# Designing against a DUF4465 domain-containing protein

The target is a DUF4465 domain-containing protein from Rikenellaceae, possibly one domain of it: MRKIVLLLAVVAFVACDNDWVNDVKPRVYIESFEAEFEAGNSGDFEYGYETDEFKFEHFYNEEFGYWGGFVQTKKFDTDAANGLYENQYAVYSASASHGTGALLYYYDSYNEPCDIVIKGDHILTSVRLNLTTYTYASITNEDINTFARAFTDGDYLKVVFTSLKGDKEVGKVECYVVDYRDGKQLMATRWDIFDLTPLGKDYERVRVKIETTDVGEYGANTPLYIALDELSFL

The starting binder, a minibinder of 75 residues: SKLKEALDDFAAKVAAAEPKDLKKLAKETEKELFEIIKEAKEAGEGVSMQYVKDMLSGQVGKRKEASGLAPFKAN

Here is the predicted structure of the unmutated complex.
Amino acid sequence: MRKIVLLLAVVAFVACDNDWVNDVKPRVYIESFEAEFEAGNSGDFEYGYETDEFKFEHFYNEEFGYWGGFVQTKKFDTDAANGLYENQYAVYSASASHGTGALLYYYDSYNEPCDIVIKGDHILTSVRLNLTTYTYASITNEDINTFARAFTDGDYLKVVFTSLKGDKEVGKVECYVVDYRDGKQLMATRWDIFDLTPLGKDYERVRVKIETTDVGEYGANTPLYIALDELSFL
Amino acid sequence: SKLKEALDDFAAKVAAAEPKDLKKLAKETEKELFEIIKEAKEAGEGVSMQYVKDMLSGQVGKRKEASGLAPFKAN
Repeated sequence: MRKIVLLLAVVAFVACDNDWVNDVKPRVYIESFEAEFEAGNSGDFEYGYETDEFKFEHFYNEEFGYWGGFVQTKKFDTDAANGLYENQYAVYSASASHGTGALLYYYDSYNEPCDIVIKGDHILTSVRLNLTTYTYASITNEDINTFARAFTDGDYLKVVFTSLKGDKEVGKVECYVVDYRDGKQLMATRWDIFDLTPLGKDYERVRVKIETTDVGEYGANTPLYIALDELSFL
Repeated sequence: SKLKEALDDFAAKVAAAEPKDLKKLAKETEKELFEIIKEAKEAGEGVSMQYVKDMLSGQVGKRKEASGLAPFKAN
């Protein structure tokens, strides 16, 4: 079940002394990823997600059970001892930000990108992000992940959103979901909200990447997952 | 495929290895698999090194749980 909420949104316009903003209260919608799994579906997740407004792309390679892009999940687990690959679909939270479902994104740099496809004239305004249990455990426990190390001063995990029209970048937002730079110790574990208005407007796709400071000889060591909920849009 | 055979071989080596050697074994396997994946990508097969690392971590984690060295719980 997709949730649509009428909000009096002021995120992009509160700091502006703009007469047209004061005369109009924009309607903000929220996607919370509540679709039911169909009869015959199993498990706590399903690949891809699509609404009237968006398509969240995915791929699946049957030979290896290898996937990338977006997955709907209904699994939540705050026991970091379960933060292993076999529990990769669990969000590090007691629940979804709203309802029972959330979206996961796994960053794959080898295949065609899995984007958020914008159907029509919608503008993304904000999103709540949360670490997955697997990623959380890998950055907080020195010995749980074979390749990843625990994060220390200067480390980060960031989700990069790039809005595109054709091949052209329209805007970009960097969301630091773990930020240990400059003495900070910030983690997105409480469905933290991130402003997407710098993506601009009039774009057709939003490309997602995940970057980290823990990179070895053979690529990133930190598991490159993030959970999304309450994607707000116009 | 060569990649599947290498991953199966890794699983067998993990089952036989002493727990103290698991991290080293995984890192040695990472190097070998990187070259296999590089060749596979040139031939159009799309499997990333990040995915392979996640799978290898999963195999080591299963082995540590079976030996009582890592806290792994059923979901």

All structures here are computed models, and every change in binding is likewise a prediction, not a measurement.

## Lys53 and the target's 219–221 loop

What happens when the starting binder takes L3P near the start of helix 1 and K53Y in helix 3? This mutant is predicted to weaken binding by a large margin, so the start remains the running best. Leu3 had rested on the target's Phe64. Lys53 had lain against Phe147, with its side chain hydrogen-bonded to the backbone of Gly219 and Ala220 and to Asn221. The model can't place the mutant reliably, so its new contacts can't be read. Tyrosine lacks lysine's charged amine, which may matter here, but proline came in at the same time and could share the blame.

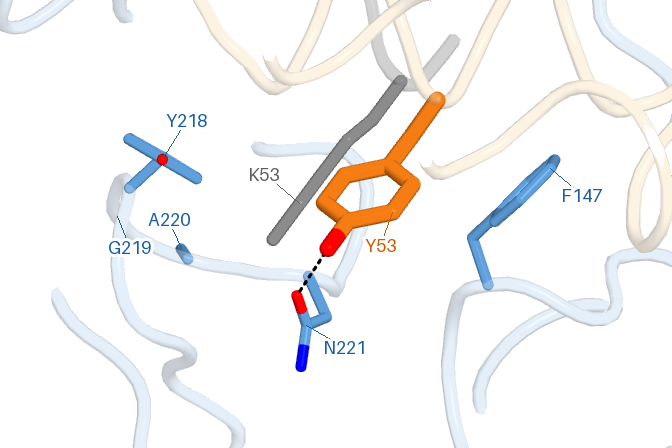
Close-up of K53Y, with the old side chain gray, the new one orange and the target's Phe147, Tyr218, Gly219, Ala220 and Asn221 blue. Throughout, dashed lines are the polar contacts of just the one model drawn; only those that persist from model to model count as bonds in the text.

What if position 53 becomes methionine instead, with K53M joined by K41Y in helix 2? Again there is a large predicted loss, and the running best is unchanged. Lys41 had reached the target's Tyr110, touching it and hydrogen-bonding to its backbone. Lys53 had the same contacts as before. This mutant has no reliable placement either. Methionine is long enough to fill space but has no amine to offer the 219–221 loop, a plausible reason for part of the loss.

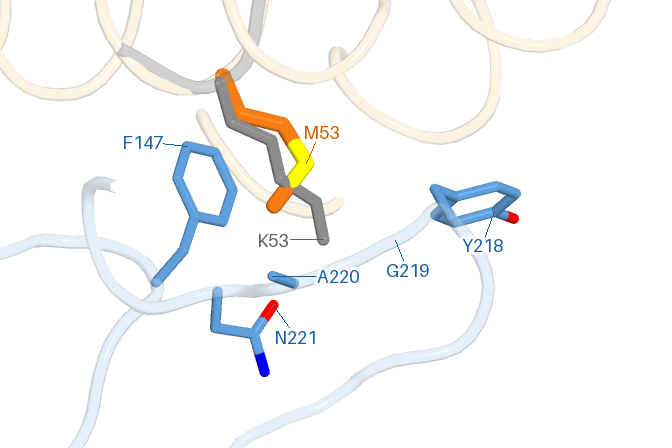
Close-up of K53M, with the target's Phe147, Tyr218, Gly219, Ala220 and Asn221.

## Helix 2 and the start of helix 3

How does the binder fare with K23N and F34L, both in helix 2? The pair is predicted to weaken binding, and neither swap is kept. Lys23 had lain against the target's Thr146, which the shorter Asn23 only grazes. Phe34 had sat on Tyr218, and Leu34 still does. One possible reason is that leucine brings no aromatic ring to meet the tyrosine, though the contacts can't separate that from the change at 23.

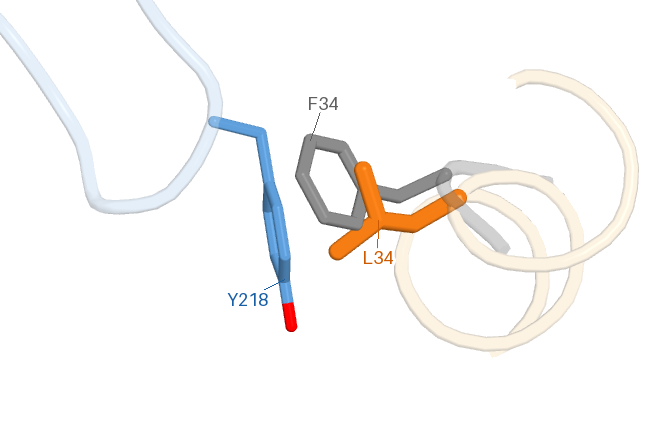
Close-up of F34L, with the target's Tyr218.

Can the start of helix 3 carry two acids, M49E and Y51E? The answer is a large predicted loss, and the running best stands. Met49 had rested on the target's Tyr218. Tyr51 had done more: its ring lay against Phe64 and Tyr66, its side chain hydrogen-bonded to the backbone of Phe64, and its own backbone hydrogen-bonded to Tyr106. The model finds no dependable position for the mutant. Putting negative charges where a greasy side chain and an aromatic one had been is a likely problem, but the two swaps can't be told apart.

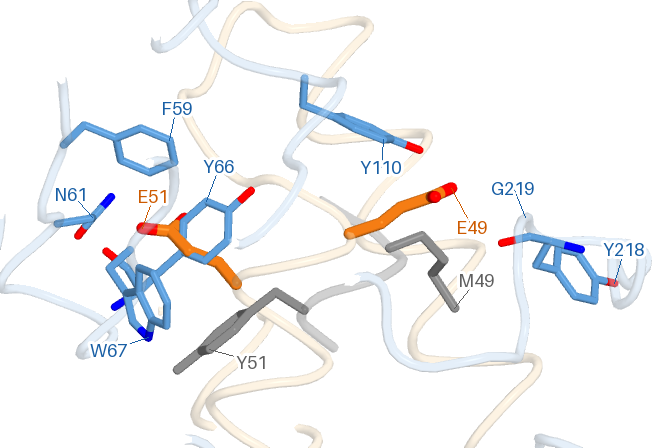
Close-up of Y51E and M49E, the mutant laid onto the earlier design's pose, with the target's Phe59, Asn61, Tyr66, Trp67, Tyr110, Tyr218 and Gly219.

## The binder's first residues, Lys41 and neighboring positions

Does the binder change for better or worse with S1F at its very first residue and K41A in helix 2? It is predicted to bind far more weakly, and the running best stays as it was. Ser1 had only brushed the target's Glu63 and Phe64, whereas Phe1 settles against Phe64. Ala41, small and uncharged, loses Lys41's hold on Tyr110. Elsewhere Met49 picks up Tyr110, and the binder's Glu45 no longer sits near the like-charged Glu63. These mixed contacts don't account for so large a drop.

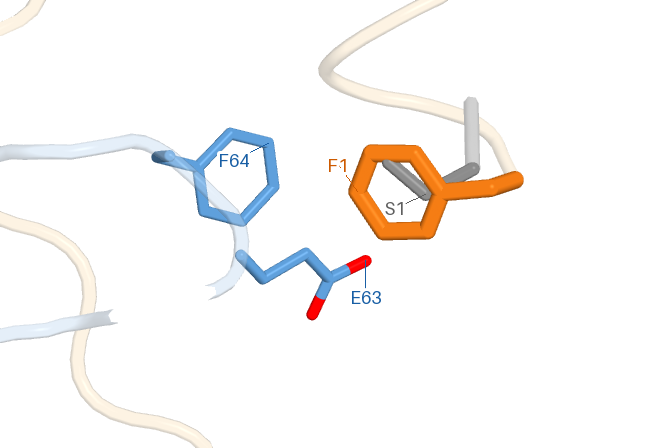
Close-up of S1F, with the target's Glu63 and Phe64.

What does trading lysine for arginine do, with K4R in helix 1 and K62R in helix 3? Predicted binding is about the same, so the lysines stay in the running best. Arg4 keeps everything Lys4 had: contact with the target's Phe64 and a side-chain hydrogen bond to the backbone of Glu63. Arg62 still touches Glu86 and adds a salt bridge to it. Both swaps preserve positive charge, which probably explains why so little changes.

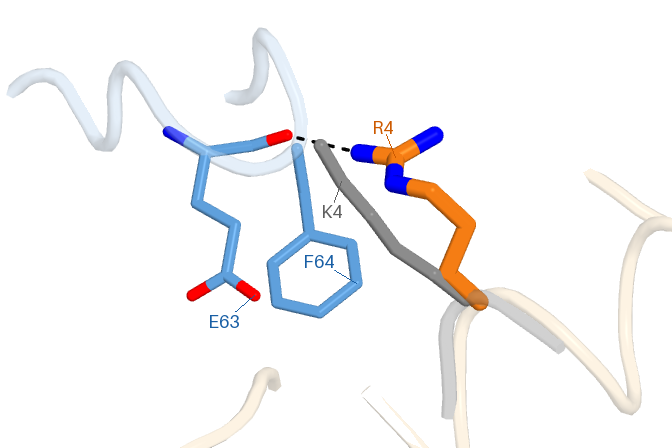
Close-up of K4R, with the target's Glu63 and Phe64.

What if Y51E is tried with G58F, further along helix 3? This mutant brings another large predicted loss and is not carried forward. Here the model does give a readable interface. Glu51 touches the target's Tyr66 and Tyr106 and hydrogen-bonds to Tyr85, but it gives up both the contact with Phe64 and the hydrogen bond to that residue's backbone. Phe58 lies on Tyr85 and Glu86, which Gly58 had only grazed. The lost hold on Phe64 is a reasonable suspect, though G58F may contribute.

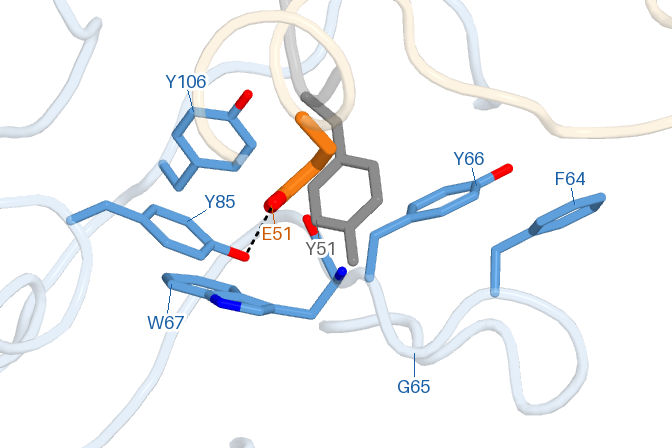
Close-up of Y51E, with the target's Phe64, Gly65, Tyr66, Trp67, Tyr85 and Tyr106.

And K41Y, this time alongside Q59M in helix 3? The pair is predicted to weaken binding, leaving the running best in place. Tyr41 merely skims the target's Tyr110 and loses the hydrogen bond to its backbone. Position 59 grazes Glu86 with either side chain. Met49 gains contact with Tyr110, evidently without making up the difference. Tyrosine lacks the positive charge of lysine, a possible reason for the loss.

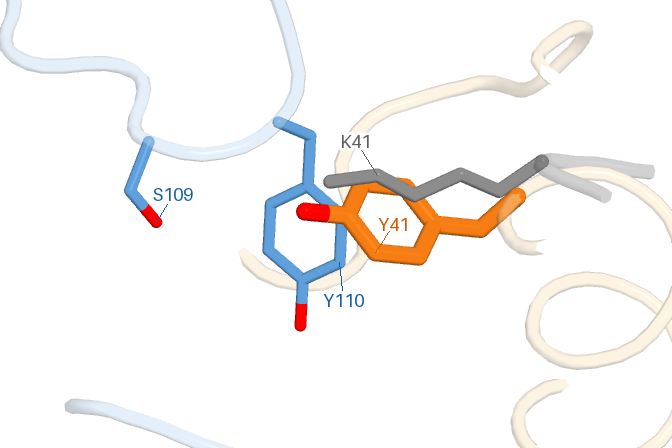
Close-up of K41Y, with the target's Ser109 and Tyr110.

## The far end of helix 3

What do side chains do at two bare positions, through G58H and G61Q? Together they are predicted to strengthen binding, and this mutant becomes the running best. His58 lies against the target's Tyr85 and hydrogen-bonds to Glu86, while Gln61 reaches Leu84, where Gly61 had touched nothing. The binder's Ser57 also gains a hydrogen bond to Thr146. In exchange, Lys23 lets go of Thr146 and Met49 of Tyr218. The likely benefit is simple: glycine has no side chain to offer, and these two replacements do.

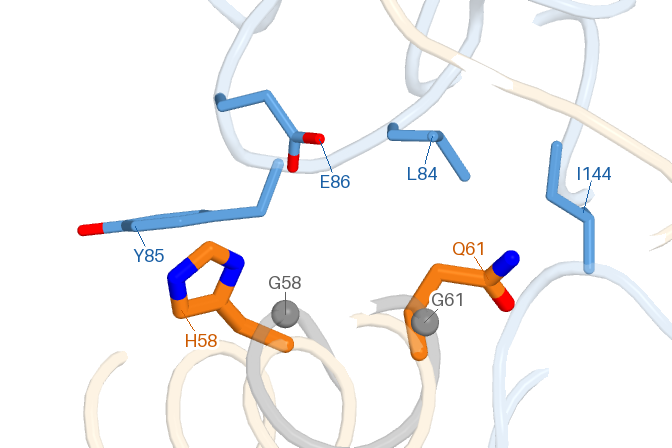
Close-up of G58H and G61Q, with the target's Leu84, Tyr85, Glu86 and Ile144.

With His58 now in place, what does H58K do when paired with A26V in helix 2? There is a predicted loss, so His58 and Ala26 remain. Lys58 still touches the target's Glu86 but gives up Tyr85 and the hydrogen bond. Val26 makes fuller contact with Thr146 and Phe147 than alanine did. A lysine has no ring to set beside Tyr85, which may count against it even with an acid nearby, though A26V isn't ruled out as a cause.

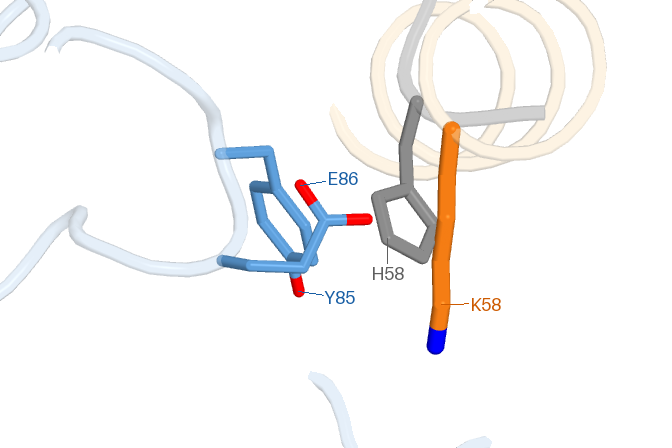
Close-up of H58K, with the target's Tyr85 and Glu86.

## Along helix 3 and across to helix 2

How does an acid at position 53 fare, with K53E accompanied by V60Y? This is a large predicted loss, and the running best is untouched. Lys53 had kept its hydrogen bonds to the backbone of the target's Gly219 and Ala220 and to Asn221, while Val60 had just grazed Thr146. The model offers no trustworthy placement for the mutant. Glutamate reverses the lysine's charge and removes its amine, a probable handicap, although the bulkier Tyr60 may add to the trouble.

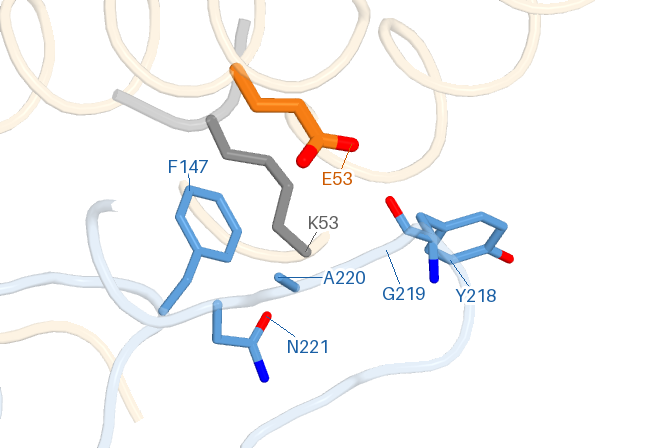
Close-up of K53E, the mutant laid onto the earlier design's pose, with the target's Phe147, Tyr218, Gly219, Ala220 and Asn221.

Does it matter if M55L is made in helix 3 and A74N in the tail? Hardly: predicted binding holds level, and the running best keeps its own residues. Met55 had rested on the target's Tyr85, a contact Leu55 doesn't maintain. Position 74 meets no target residue either way. Meanwhile the binder's Ile37 reaches Tyr110 and Lys62 forms a salt bridge with Glu86, gains that may offset the loss.

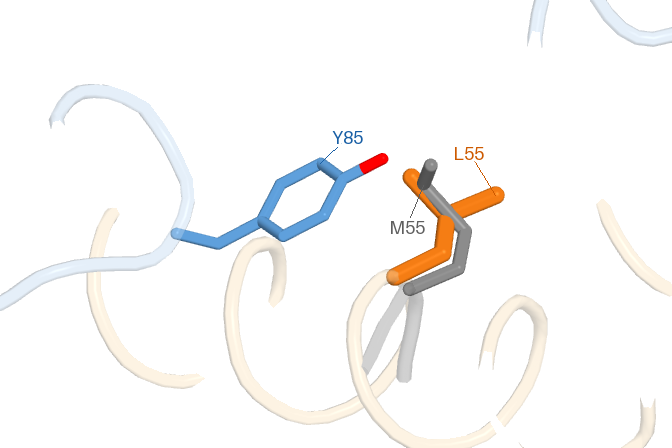
Close-up of M55L, with the target's Tyr85.

What about L7I in helix 1 with K41E in helix 2? The mutant is predicted to weaken binding and is set aside. Ile7 stays against the target's Phe64, as Leu7 did. Glu41 scarcely reaches Tyr110, on which Lys41 had rested, and the binder's Glu45 again comes near the like-charged Glu63. Losing the positive charge at 41 may hurt, but some contacts are gained too, by Ile37 with Tyr110 and Met49 with Tyr218.

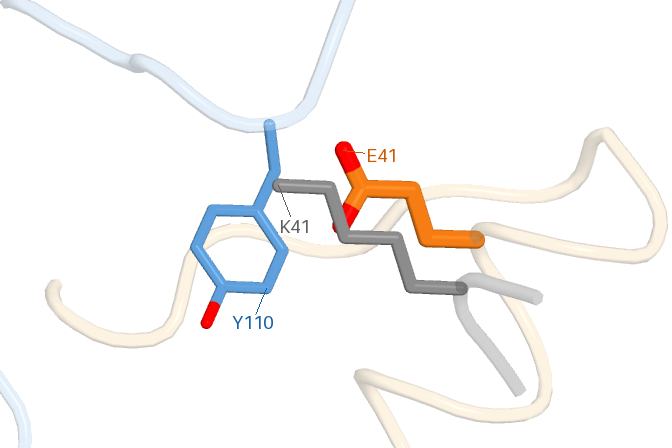
Close-up of K41E, with the target's Tyr110.

What happens away from the main contacts, with A40Y in helix 2 and K73S in the tail? Predicted binding barely moves, and neither swap is adopted. Neither original residue had a lasting contact; Tyr40 now grazes the target's Phe64, and Ser73 meets nothing. Other residues shift more: Lys4 loses Glu63 and Phe64, Lys41 loses Tyr110, and Ile37 gains Tyr110. The contacts alone don't show why these changes balance out.

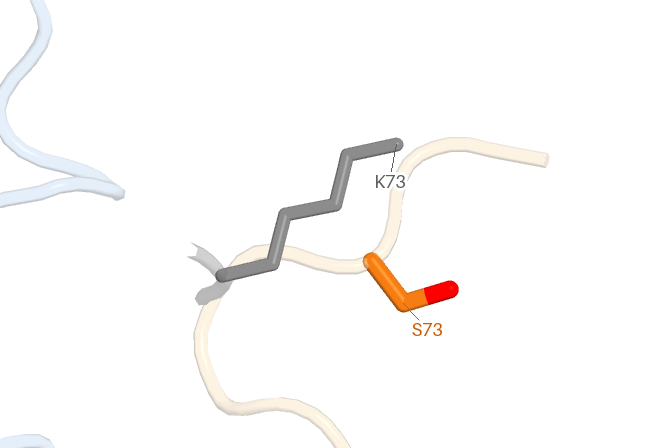
Close-up of K73S, the old binder laid onto the new pose, with no target residue close enough to be drawn.

## Position 54 among the target's tyrosines

What follows from I37V in helix 2 and D54Q in helix 3? The pair gives a predicted gain and becomes the running best. Asp54 had touched the target's Tyr85 and Tyr134, with a hydrogen bond to Tyr134. Gln54 stays on Tyr85 and hydrogen-bonds to Tyr106, Tyr134 and Tyr225. Nearby, the binder's Gln50 newly hydrogen-bonds to Tyr106 and to the backbone of Tyr107. Position 37 has no lasting contact before or after. Glutamine's longer, uncharged side chain plausibly suits this cluster of tyrosines better, though I37V came along with it.

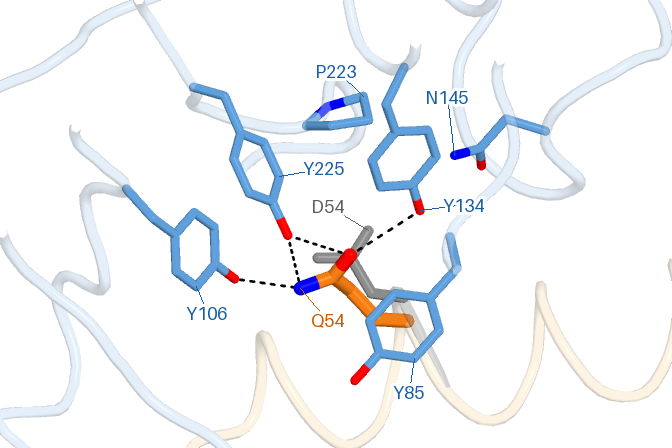
Close-up of D54Q, with the target's Tyr85, Tyr106, Tyr134, Asn145, Pro223 and Tyr225.

## The end of helix 3 and back to its start

Can a change of charge help at position 65, with E65R made alongside P19L in helix 2? Predicted binding is essentially unchanged, so Glu65 and Pro19 stay. Glu65 had sat near the target's like-charged Glu86, and Arg65 instead rests on Leu84. Gln61 gains Ile144, but the backbone of Lys73 loses its hydrogen bond to Asn141. Position 19 is clear of the target throughout. Easing the repulsion at 65 might be expected to help, yet no gain is predicted.

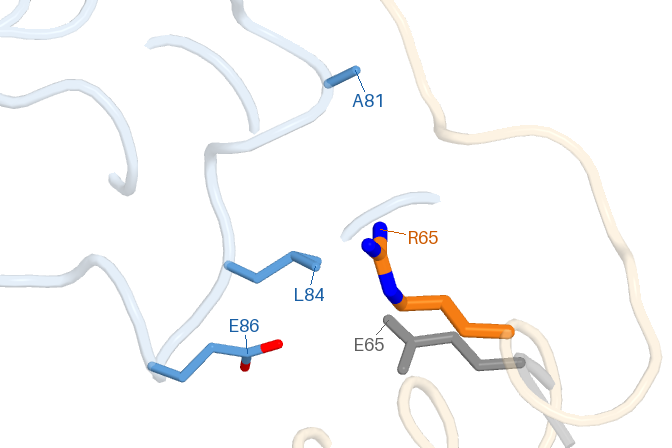
Close-up of E65R, with the target's Ala81, Leu84 and Glu86.

How much rides on a single hydroxyl, when Y51F is combined with F34M? The mutant is predicted to weaken binding, and the running best holds. Phe51 keeps its place against the target's Phe64 and Tyr66, but without the hydroxyl it can't hydrogen-bond to the backbone of Phe64. Met34 still rests on Tyr218, with no aromatic ring. Either change could contribute to the loss.

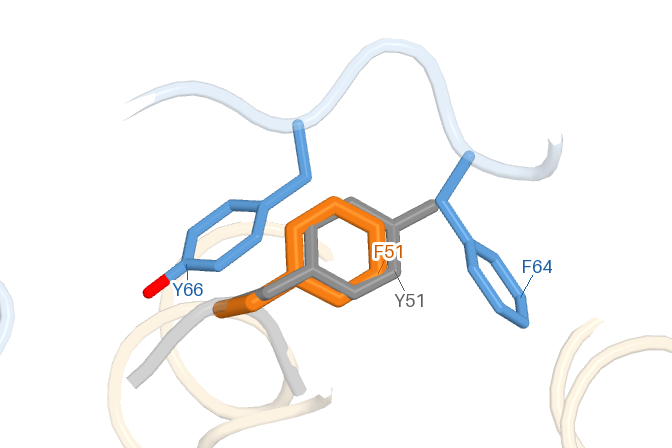
Close-up of Y51F, with the target's Phe64 and Tyr66.

The overall best design therefore carries G58H, G61Q, I37V and D54Q, and a large gain in binding over the start is predicted for it: SKLKEALDDFAAKVAAAEPKDLKKLAKETEKELFEIVKEAKEAGEGVSMQYVKQMLSHQVQKRKEASGLAPFKAN

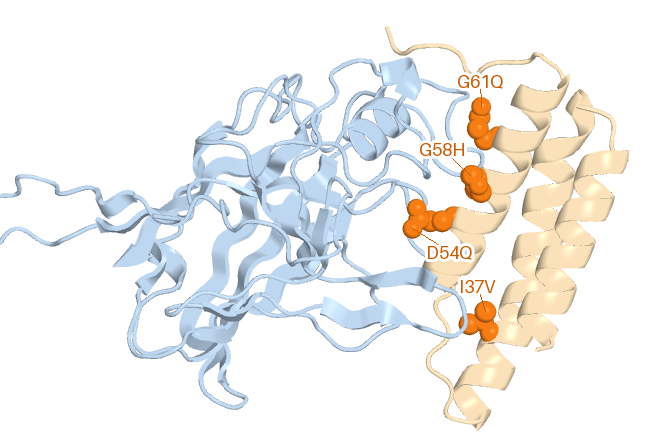
The whole final complex, with the target pale blue, the binder pale orange and the side chains that differ from the start shown as orange spheres.

## What this target wants from a binder

The predictions favor a lysine at 53, where its amine can meet the target's 219–221 loop. Tyrosine, methionine and glutamate there all come with large predicted losses, though always beside a second swap.

At 51 they favor tyrosine, which offers both a ring for Phe64 and Tyr66 and a hydroxyl for hydrogen bonding. Glutamate is the change to avoid, and phenylalanine also looks weaker. Phenylalanine at 34 seems the best match for Tyr218, with less certainty.

Along helix 3, the predictions favor filling bare positions that face the target: histidine at 58 beside Tyr85 and Glu86, and glutamine at 61 near Leu84. At 54, a long, uncharged, polar side chain such as glutamine appears to suit the tyrosines better than aspartate.

Positive charge is worth keeping at 4 and 62, near Glu63 and Glu86, where lysine and arginine look interchangeable. Lysine is also favored at 41, though its contact with Tyr110 is absent from the final model, so its role is unclear. Swaps at 55 with 74, 40 with 73, and 19 with 65 promise little, at least in the pairs tried.